Interviewer: The starting design is a 64-residue minibinder against a cupin domain-containing protein from an unclassified Boseongicola.

The target sequence is: MPSSIHFYQDQVLDHGQGTLNAARRIVYCRFGEVAVNGEALNAGNAVFVGEDAEVTGNCDWSQLWRWEVDLPNSELALMRGEGVLTLHRMSRVIGMLDMVPGTEWLFRLDQITAPPGRVTDPHKHPGPGIRCMVEGTFNISQDVESCRAMNPGEPWWECGEQPVIAWGSKSMHARFLRGLVMPTDNAGQADTIKNKAGEPNRKRGQHRLLVDQIISAPESI

The starting binder is: MKVEVEKIEKDGITKYHLKLGDDEATFFKYNDVAQRFFDLISKRSVEEQRKLTKKFVKQIQKIE

Predicted starting complex, target first:
Amino acid sequence: MPSSIHFYQDQVLDHGQGTLNAARRIVYCRFGEVAVNGEALNAGNAVFVGEDAEVTGNCDWSQLWRWEVDLPNSELALMRGEGVLTLHRMSRVIGMLDMVPGTEWLFRLDQITAPPGRVTDPHKHPGPGIRCMVEGTFNISQDVESCRAMNPGEPWWECGEQPVIAWGSKSMHARFLRGLVMPTDNAGQADTIKNKAGEPNRKRGQHRLLVDQIISAPESI
Amino acid sequence: MKVEVEKIEKDGITKYHLKLGDDEATFFKYNDVAQRFFDLISKRSVEEQRKLTKKFVKQIQKIE
């Protein structure tokens, strides 16, 4: 039974008031300031919110990035209310993981900051995820000769089964977030891939763990 | 700069028309309107993006 991961970007205006139904979700504040169920969420921070969520805008314009784990055919989780607007960016079936309904999985949000000129070797990840670019530009090549440049705010999918080559600008760091699902035995571990000392031309990037949450795989009713 | 979104309902079909300055486009889904809008403003300064986004969100709220 496959599960899916969904990625949304929410706009929240001053005094905007939005609601979301309960879901396995992580909310990241890209800029601005909101309250989520009465708790402040400032730029650069994230929270897991599994219950019904009430979101209130506390500045002129806030943008939230939001990952949800659900069924492939679930309705889009559009924020409802005044002064809010959701853009659905991406949904992907998690084919790599045998997410039997009700079984436990690690739902993670982390941030990678790659130094200027970073080039990664082809390698596989233990878990799939939707990434999204925060700062700089990162070039992504998956499986083939093709290359896509990811600019701030642009998401991309990595299924975890295919080799990925990525490289940034020689003049600026590249920073992106990863919304990941993986086996629970990764909990508390800061790196979900094997990094090798002495990568050909760059030091290992910086890793910041924002959310590390055990969830149950979605169940159909 | 003008930000206008119009909801057009005819014969059970809903369309959304976006006008942003001289750029115009019509879509069947509001998500496509929003995607087009953010694509169009992406190269502007942060301050201009803020002003335009506030207008856009208010326009969408009026037609819901």

How does it sit on the target?

Designer: It lays two helices across a surface made mostly of strands. On the binder's first helix, Y30 and N31 hydrogen-bond to the target's backbone at T86 and H88, Q35 reaches target L87 and R89, and F38 meets target Q11. On the second, Q49, R50 and T53 lie against target W61, K54 forms a salt bridge with target D60, and F56, V57 and I60 gather around target L85. Binder Q61 hydrogen-bonds to the backbone farther along. All structures and outcomes here are computed estimates, still needing experimental confirmation.

Interviewer: Binder N31 rests against target H88 and hydrogen-bonds to its backbone. What does N31W do?

Designer: Predicted affinity decreases sharply, and the mutant cannot be placed on the target with any confidence. Tryptophan is probably too bulky to stand in for a small amide reaching the backbone. The starting design remains the parent, the best so far on which each mutant is built.

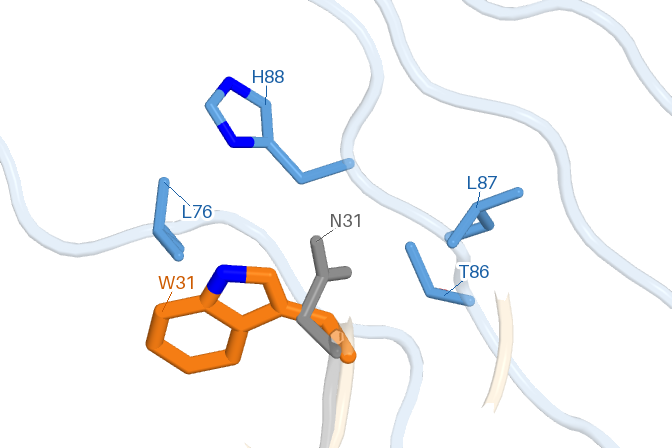
N31W near target L76, T86, L87 and H88, with the old side chain gray, the new one orange and target residues blue. The close-ups each come from a single predicted structure, whose polar contacts are dashed; the discussion ignores those that don't recur across predictions.

Interviewer: Binder Q61 touches target E82 and hydrogen-bonds to the backbone of G81 and V84. How does Q61S fare?

Designer: The calculation finds little difference. Serine keeps the V84 bond but loses G81 and E82, while binder V57 picks up contact with V84. A shorter polar side chain seems sufficient, though the parent keeps glutamine.

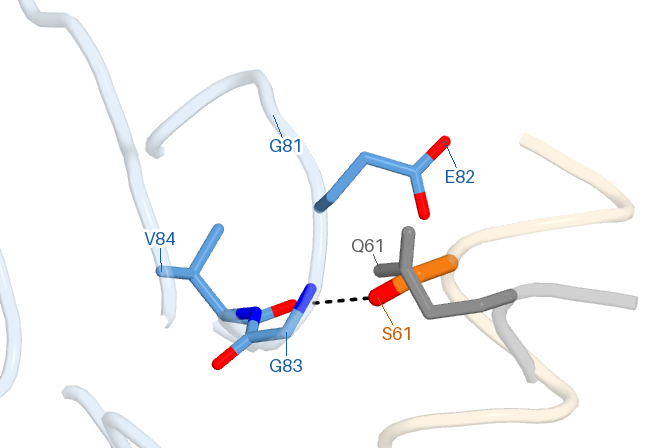
Q61S beside target G81, E82, G83 and V84.

Interviewer: In the binder's second helix, V46 grazes target W61, and T53 sits against Q11 and W61. What about V46L/T53I?

Designer: That is a predicted loss, and the pair is dropped. L46 still only grazes W61, and I53 has the same partners as threonine. The contacts don't explain the result, and this mutant alone cannot assign it to either mutation.

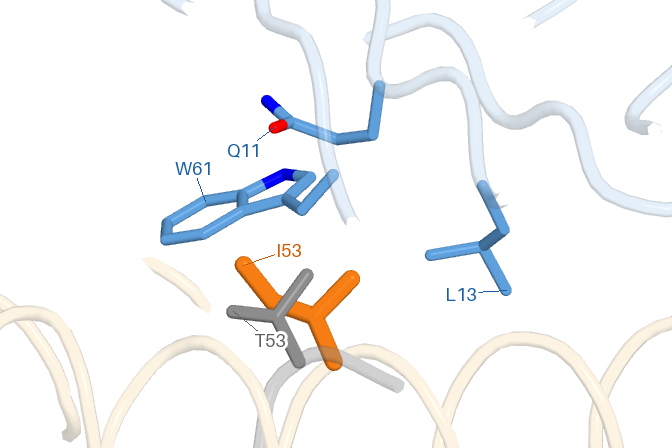
T53I with target Q11, L13 and W61.

Interviewer: Suppose V46L comes with a different partner, as V46L/K58R. Binder K58 has no lasting contact with the target.

Designer: Predicted affinity is essentially level with the parent, which stays. L46 again brushes W61, and R58 finds no steady partner. Since leucine is tolerated here, the previous loss may come from T53I or from that particular combination.

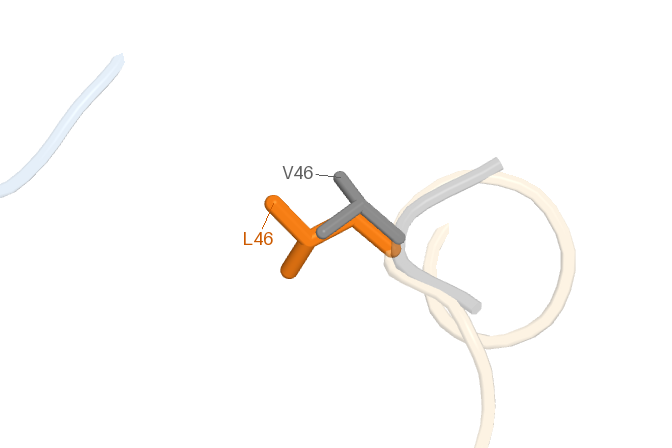
V46L, with no target residue close enough to be drawn.

Interviewer: N31D keeps the size of the binder asparagine that bonds to target H88. What happens?

Designer: It is strongly disfavored by the calculation, and no reliable bound arrangement emerges. Asparagine's amide can donate a hydrogen bond, whereas aspartate's carboxylate normally only accepts. If the partner is a backbone carbonyl, the mutation would replace a bond with a repulsion, so matching the size would not be enough.

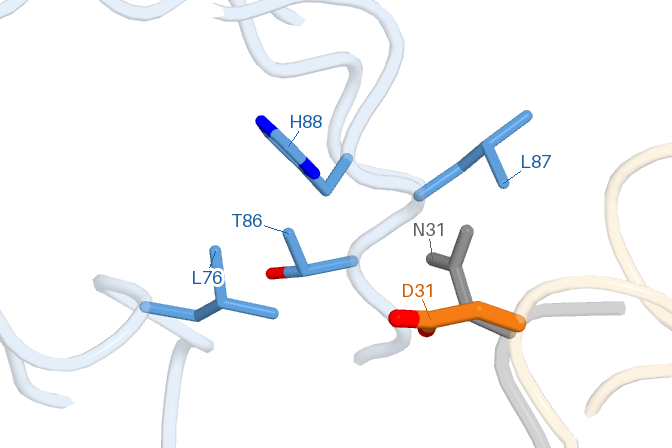
N31D near target L76, T86, L87 and H88.

Interviewer: Next door, binder Y30 lies against target L78 and L85 and hydrogen-bonds to the backbone of T86. What is the result of Y30Q?

Designer: A large predicted gain, and this mutant becomes the parent. Yet Q30 gives up those interactions, retaining only a light touch on L85. The second helix shifts its contacts: V46 gains target F31, K54 lies closer against D60 and V57 gains Q11, while Q49 leaves W61 and V57 leaves G83. Perhaps the tyrosine ring keeps the rest of the binder from settling well. A residue can look well connected without helping the whole interface.

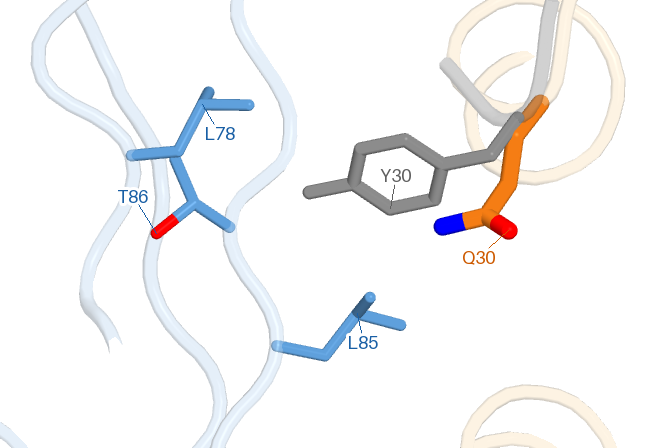
Y30Q with target L78, L85 and T86.

Interviewer: Binder K43, in the loop between the helices, just brushes target N151. Does K43G matter?

Designer: Hardly, according to the calculation. Glycine has no steady contact with the target, which suggests the lysine's glancing one contributes little. The Y30Q parent stands.

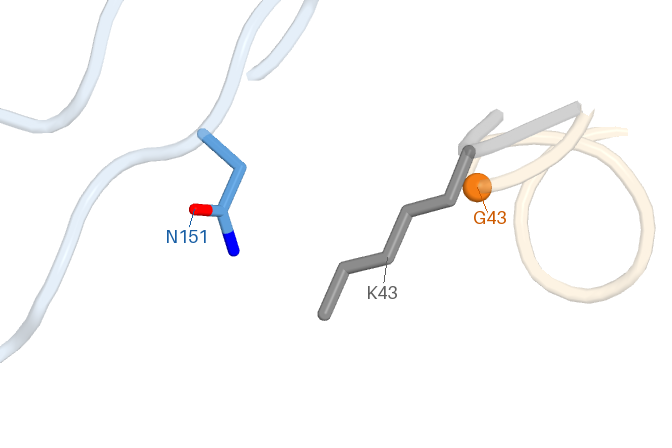
K43G near target N151.

Interviewer: In this parent, binder N31 still lies against target H88 and bonds to its backbone. How about N31E?

Designer: Predicted affinity falls steeply. E31 loses H88 and merely skims L87. Farther away, binder V46 loses target F31, and a salt bridge from binder R50 to target D60 disappears. Glutamate is longer and lacks the amide donor, and losing this anchor seems to disturb the second helix too.

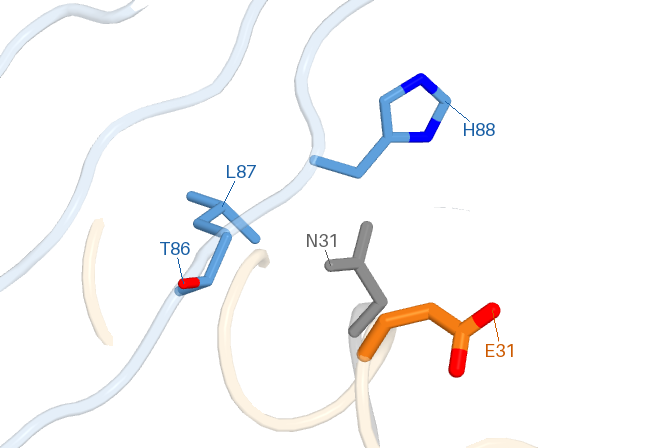
N31E with target T86, L87 and H88.

Interviewer: Binder K58 now leans on target L13, while Q61 touches E82 and bonds to the backbone of G83 and V84. What does K58T/Q61H give?

Designer: Neither a predicted gain nor a loss, so it isn't carried forward. T58 lets go of L13, while H61 reproduces the glutamine's contacts, backbone bonds included. Histidine's ring nitrogens can apparently do the amide's job, and the L13 contact from position 58 looks dispensable in this pair.

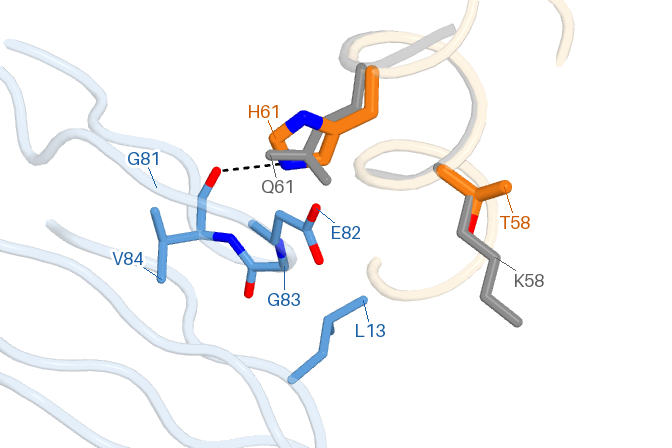
K58T/Q61H with target L13, G81, E82, G83 and V84.

Interviewer: In the binder's first helix, A34 only just reaches target L87, and R36 has no stable target contact. What about A34I/R36K?

Designer: The pair is computed to be favorable and joins Y30Q in the new parent. I34 nestles against target L85 and L87, and binder Q35 now rests against R89 as well as hydrogen-bonding to it. K36 still has no steady partner. A larger hydrophobic side chain filling space beside the leucines is the likely explanation, but neither mutation appears alone, so the credit belongs to the pair.

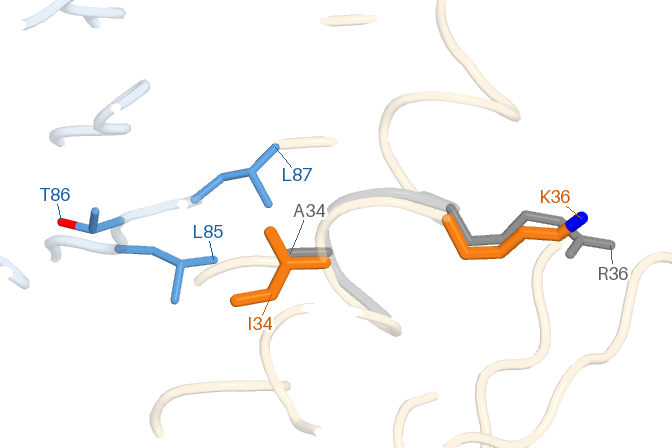
A34I/R36K, with target L85, T86 and L87 drawn.

Interviewer: Binder Q61 still bonds to the target backbone at G83 and V84. What if it is shortened, with Q61N?

Designer: Predicted affinity holds about steady, and the parent is unchanged. Asparagine makes the same backbone bonds despite being a carbon shorter. As with serine and histidine, the site seems to accommodate polar groups of different reach.

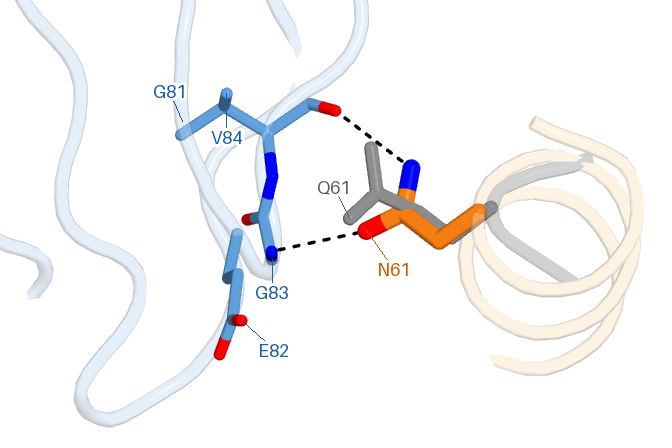
Q61N beside target G81, E82, G83 and V84.

Interviewer: And V46L/Q61N, given that binder V46 now rests on target F31?

Designer: Computationally a draw, so neither is kept. N61 retains the backbone bonds, while L46 leaves F31 and grazes W61. Binder Q49 regains target W61, and V57 gains G83 and V84. In exchange, Q35 loosens against target R89, R50 against D60 and K54 against W61. These small trades may simply cancel.

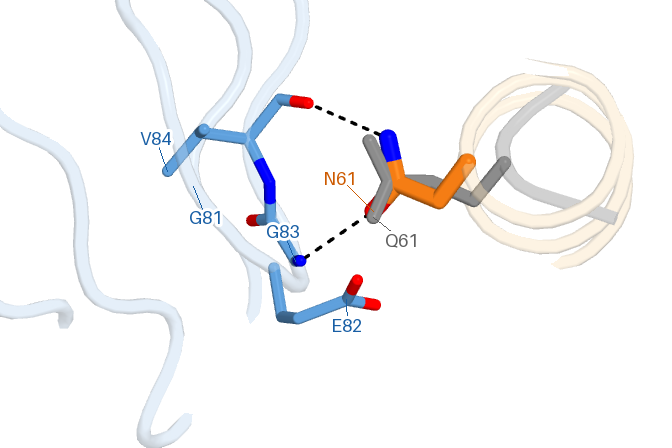
Q61N, from the V46L/Q61N mutant, with target G81, E82, G83 and V84.

Interviewer: T26 is in the binder's third strand, without steady target contact. What does T26V do?

Designer: The prediction scarcely moves. Valine has a similar branched shape, suits a strand and likewise stays off the target, so the interface probably has nothing to respond to. Threonine stays.

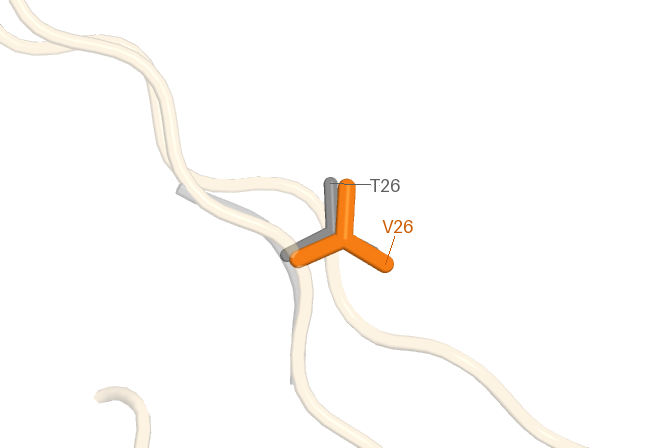
T26V, with no target residue near enough to be drawn.

Interviewer: What does N31D do in the current parent, where binder N31 keeps its hold on target H88?

Designer: Predicted affinity decreases plainly, though less severely than with the same mutation in the starting design. D31 loses H88 and only brushes L87, and binder Q35 no longer nestles against R89. The improved interface may cushion the loss, but a carboxylate still appears unable to replace the amide.

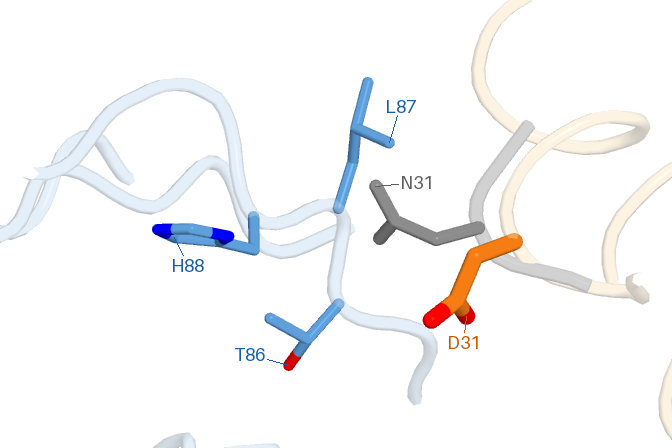
N31D with target T86, L87 and H88.

Interviewer: Binder T53 still sits against target Q11 and W61. How does T53I do by itself?

Designer: It comes out about even in the calculation and is not adopted. Isoleucine keeps both partners, while the close contacts of binder Q35 with target R89, R50 with D60 and K54 with W61 slip. Extra hydrophobic bulk brings no evident benefit. Because the parent has changed, this doesn't settle why V46L/T53I is disfavored.

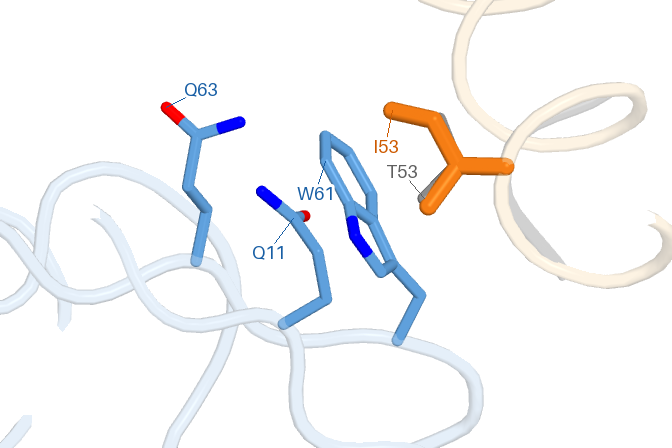
T53I with target Q11, W61 and Q63.

Interviewer: Binder Q35 lies against target L87 and R89 and hydrogen-bonds to that arginine. What about Q35E?

Designer: There is no appreciable change in predicted affinity, so glutamine remains. E35 keeps L87 and forms a salt bridge with R89, though it no longer lies as snugly against it. The cost of stripping water from the charges may offset their attraction, so a new salt bridge need not improve on a neutral hydrogen bond.

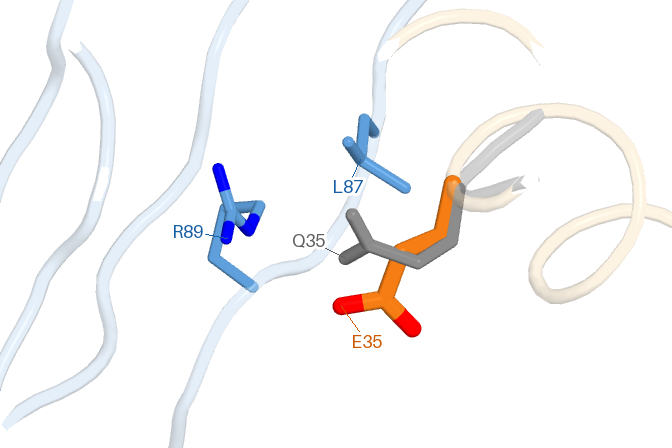
Q35E with target L87 and R89.

Interviewer: Binder K58 leans on target L13. What happens with K58R alone?

Designer: The calculation treats it as neutral, and the parent stays. Arginine keeps the charge but only skims L13. Together with the earlier pairs containing K58R or K58T, this suggests the position contributes little.

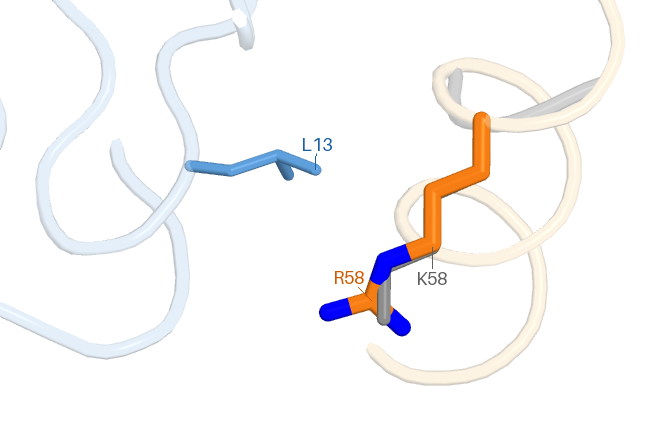
K58R beside target L13.

Interviewer: Y16, in the binder's second strand, has no lasting target contact. What does Y16F change?

Designer: Predicted affinity is much the same. Phenylalanine keeps the ring and also stays clear of the target, so the missing hydroxyl probably has no role at the interface. The mutation is not kept.

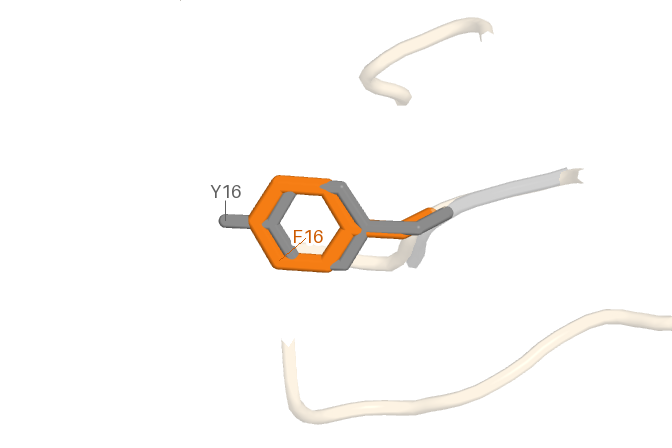
Y16F, with no target residue close enough to be drawn.

Interviewer: Which design is best overall?

Designer: Y30Q/A34I/R36K, which has a confidently modelled interface and a large predicted gain over the start.

Its sequence is: MKVEVEKIEKDGITKYHLKLGDDEATFFKQNDVIQKFFDLISKRSVEEQRKLTKKFVKQIQKIE

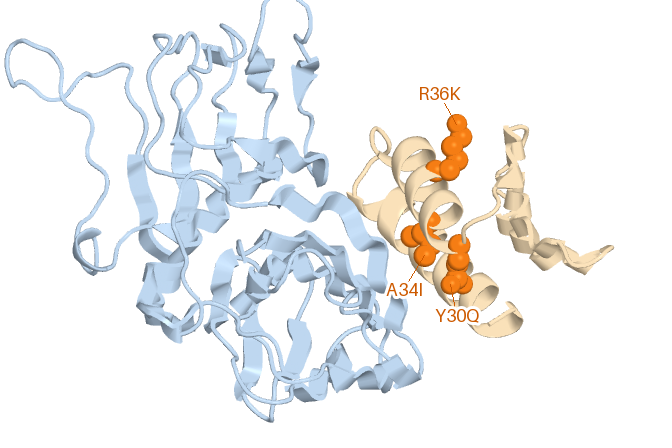
The whole final complex, with the target pale blue, the binder pale orange and the side chains that differ from the start as orange spheres.

Interviewer: So what does this target want from a binder?

Designer: The predictions favor asparagine at binder position 31, bonded to the backbone of target H88. They also favor hydrophobic cover for target L85 and L87, supplied by binder I34, F56, V57 and I60, although the support for I34 comes paired with R36K. At binder position 30, glutamine is much preferred to tyrosine.

Around that center, binder F38, T53 and V57 meet target Q11, while R50 and K54 lie against W61 and form salt bridges with D60. Of these, only T53 is varied, so the others' importance is inferred from the model. Binder position 35 accepts glutamine or glutamate opposite target R89, and position 61 accepts several polar side chains that bond to the backbone around V84. The mutations at binder positions 16, 26, 43 and 58 offer no predicted benefit.

What the predictions argue against is tryptophan or an acidic side chain at binder position 31, a return to tyrosine at 30, and V46L/T53I together, at least in the starting design.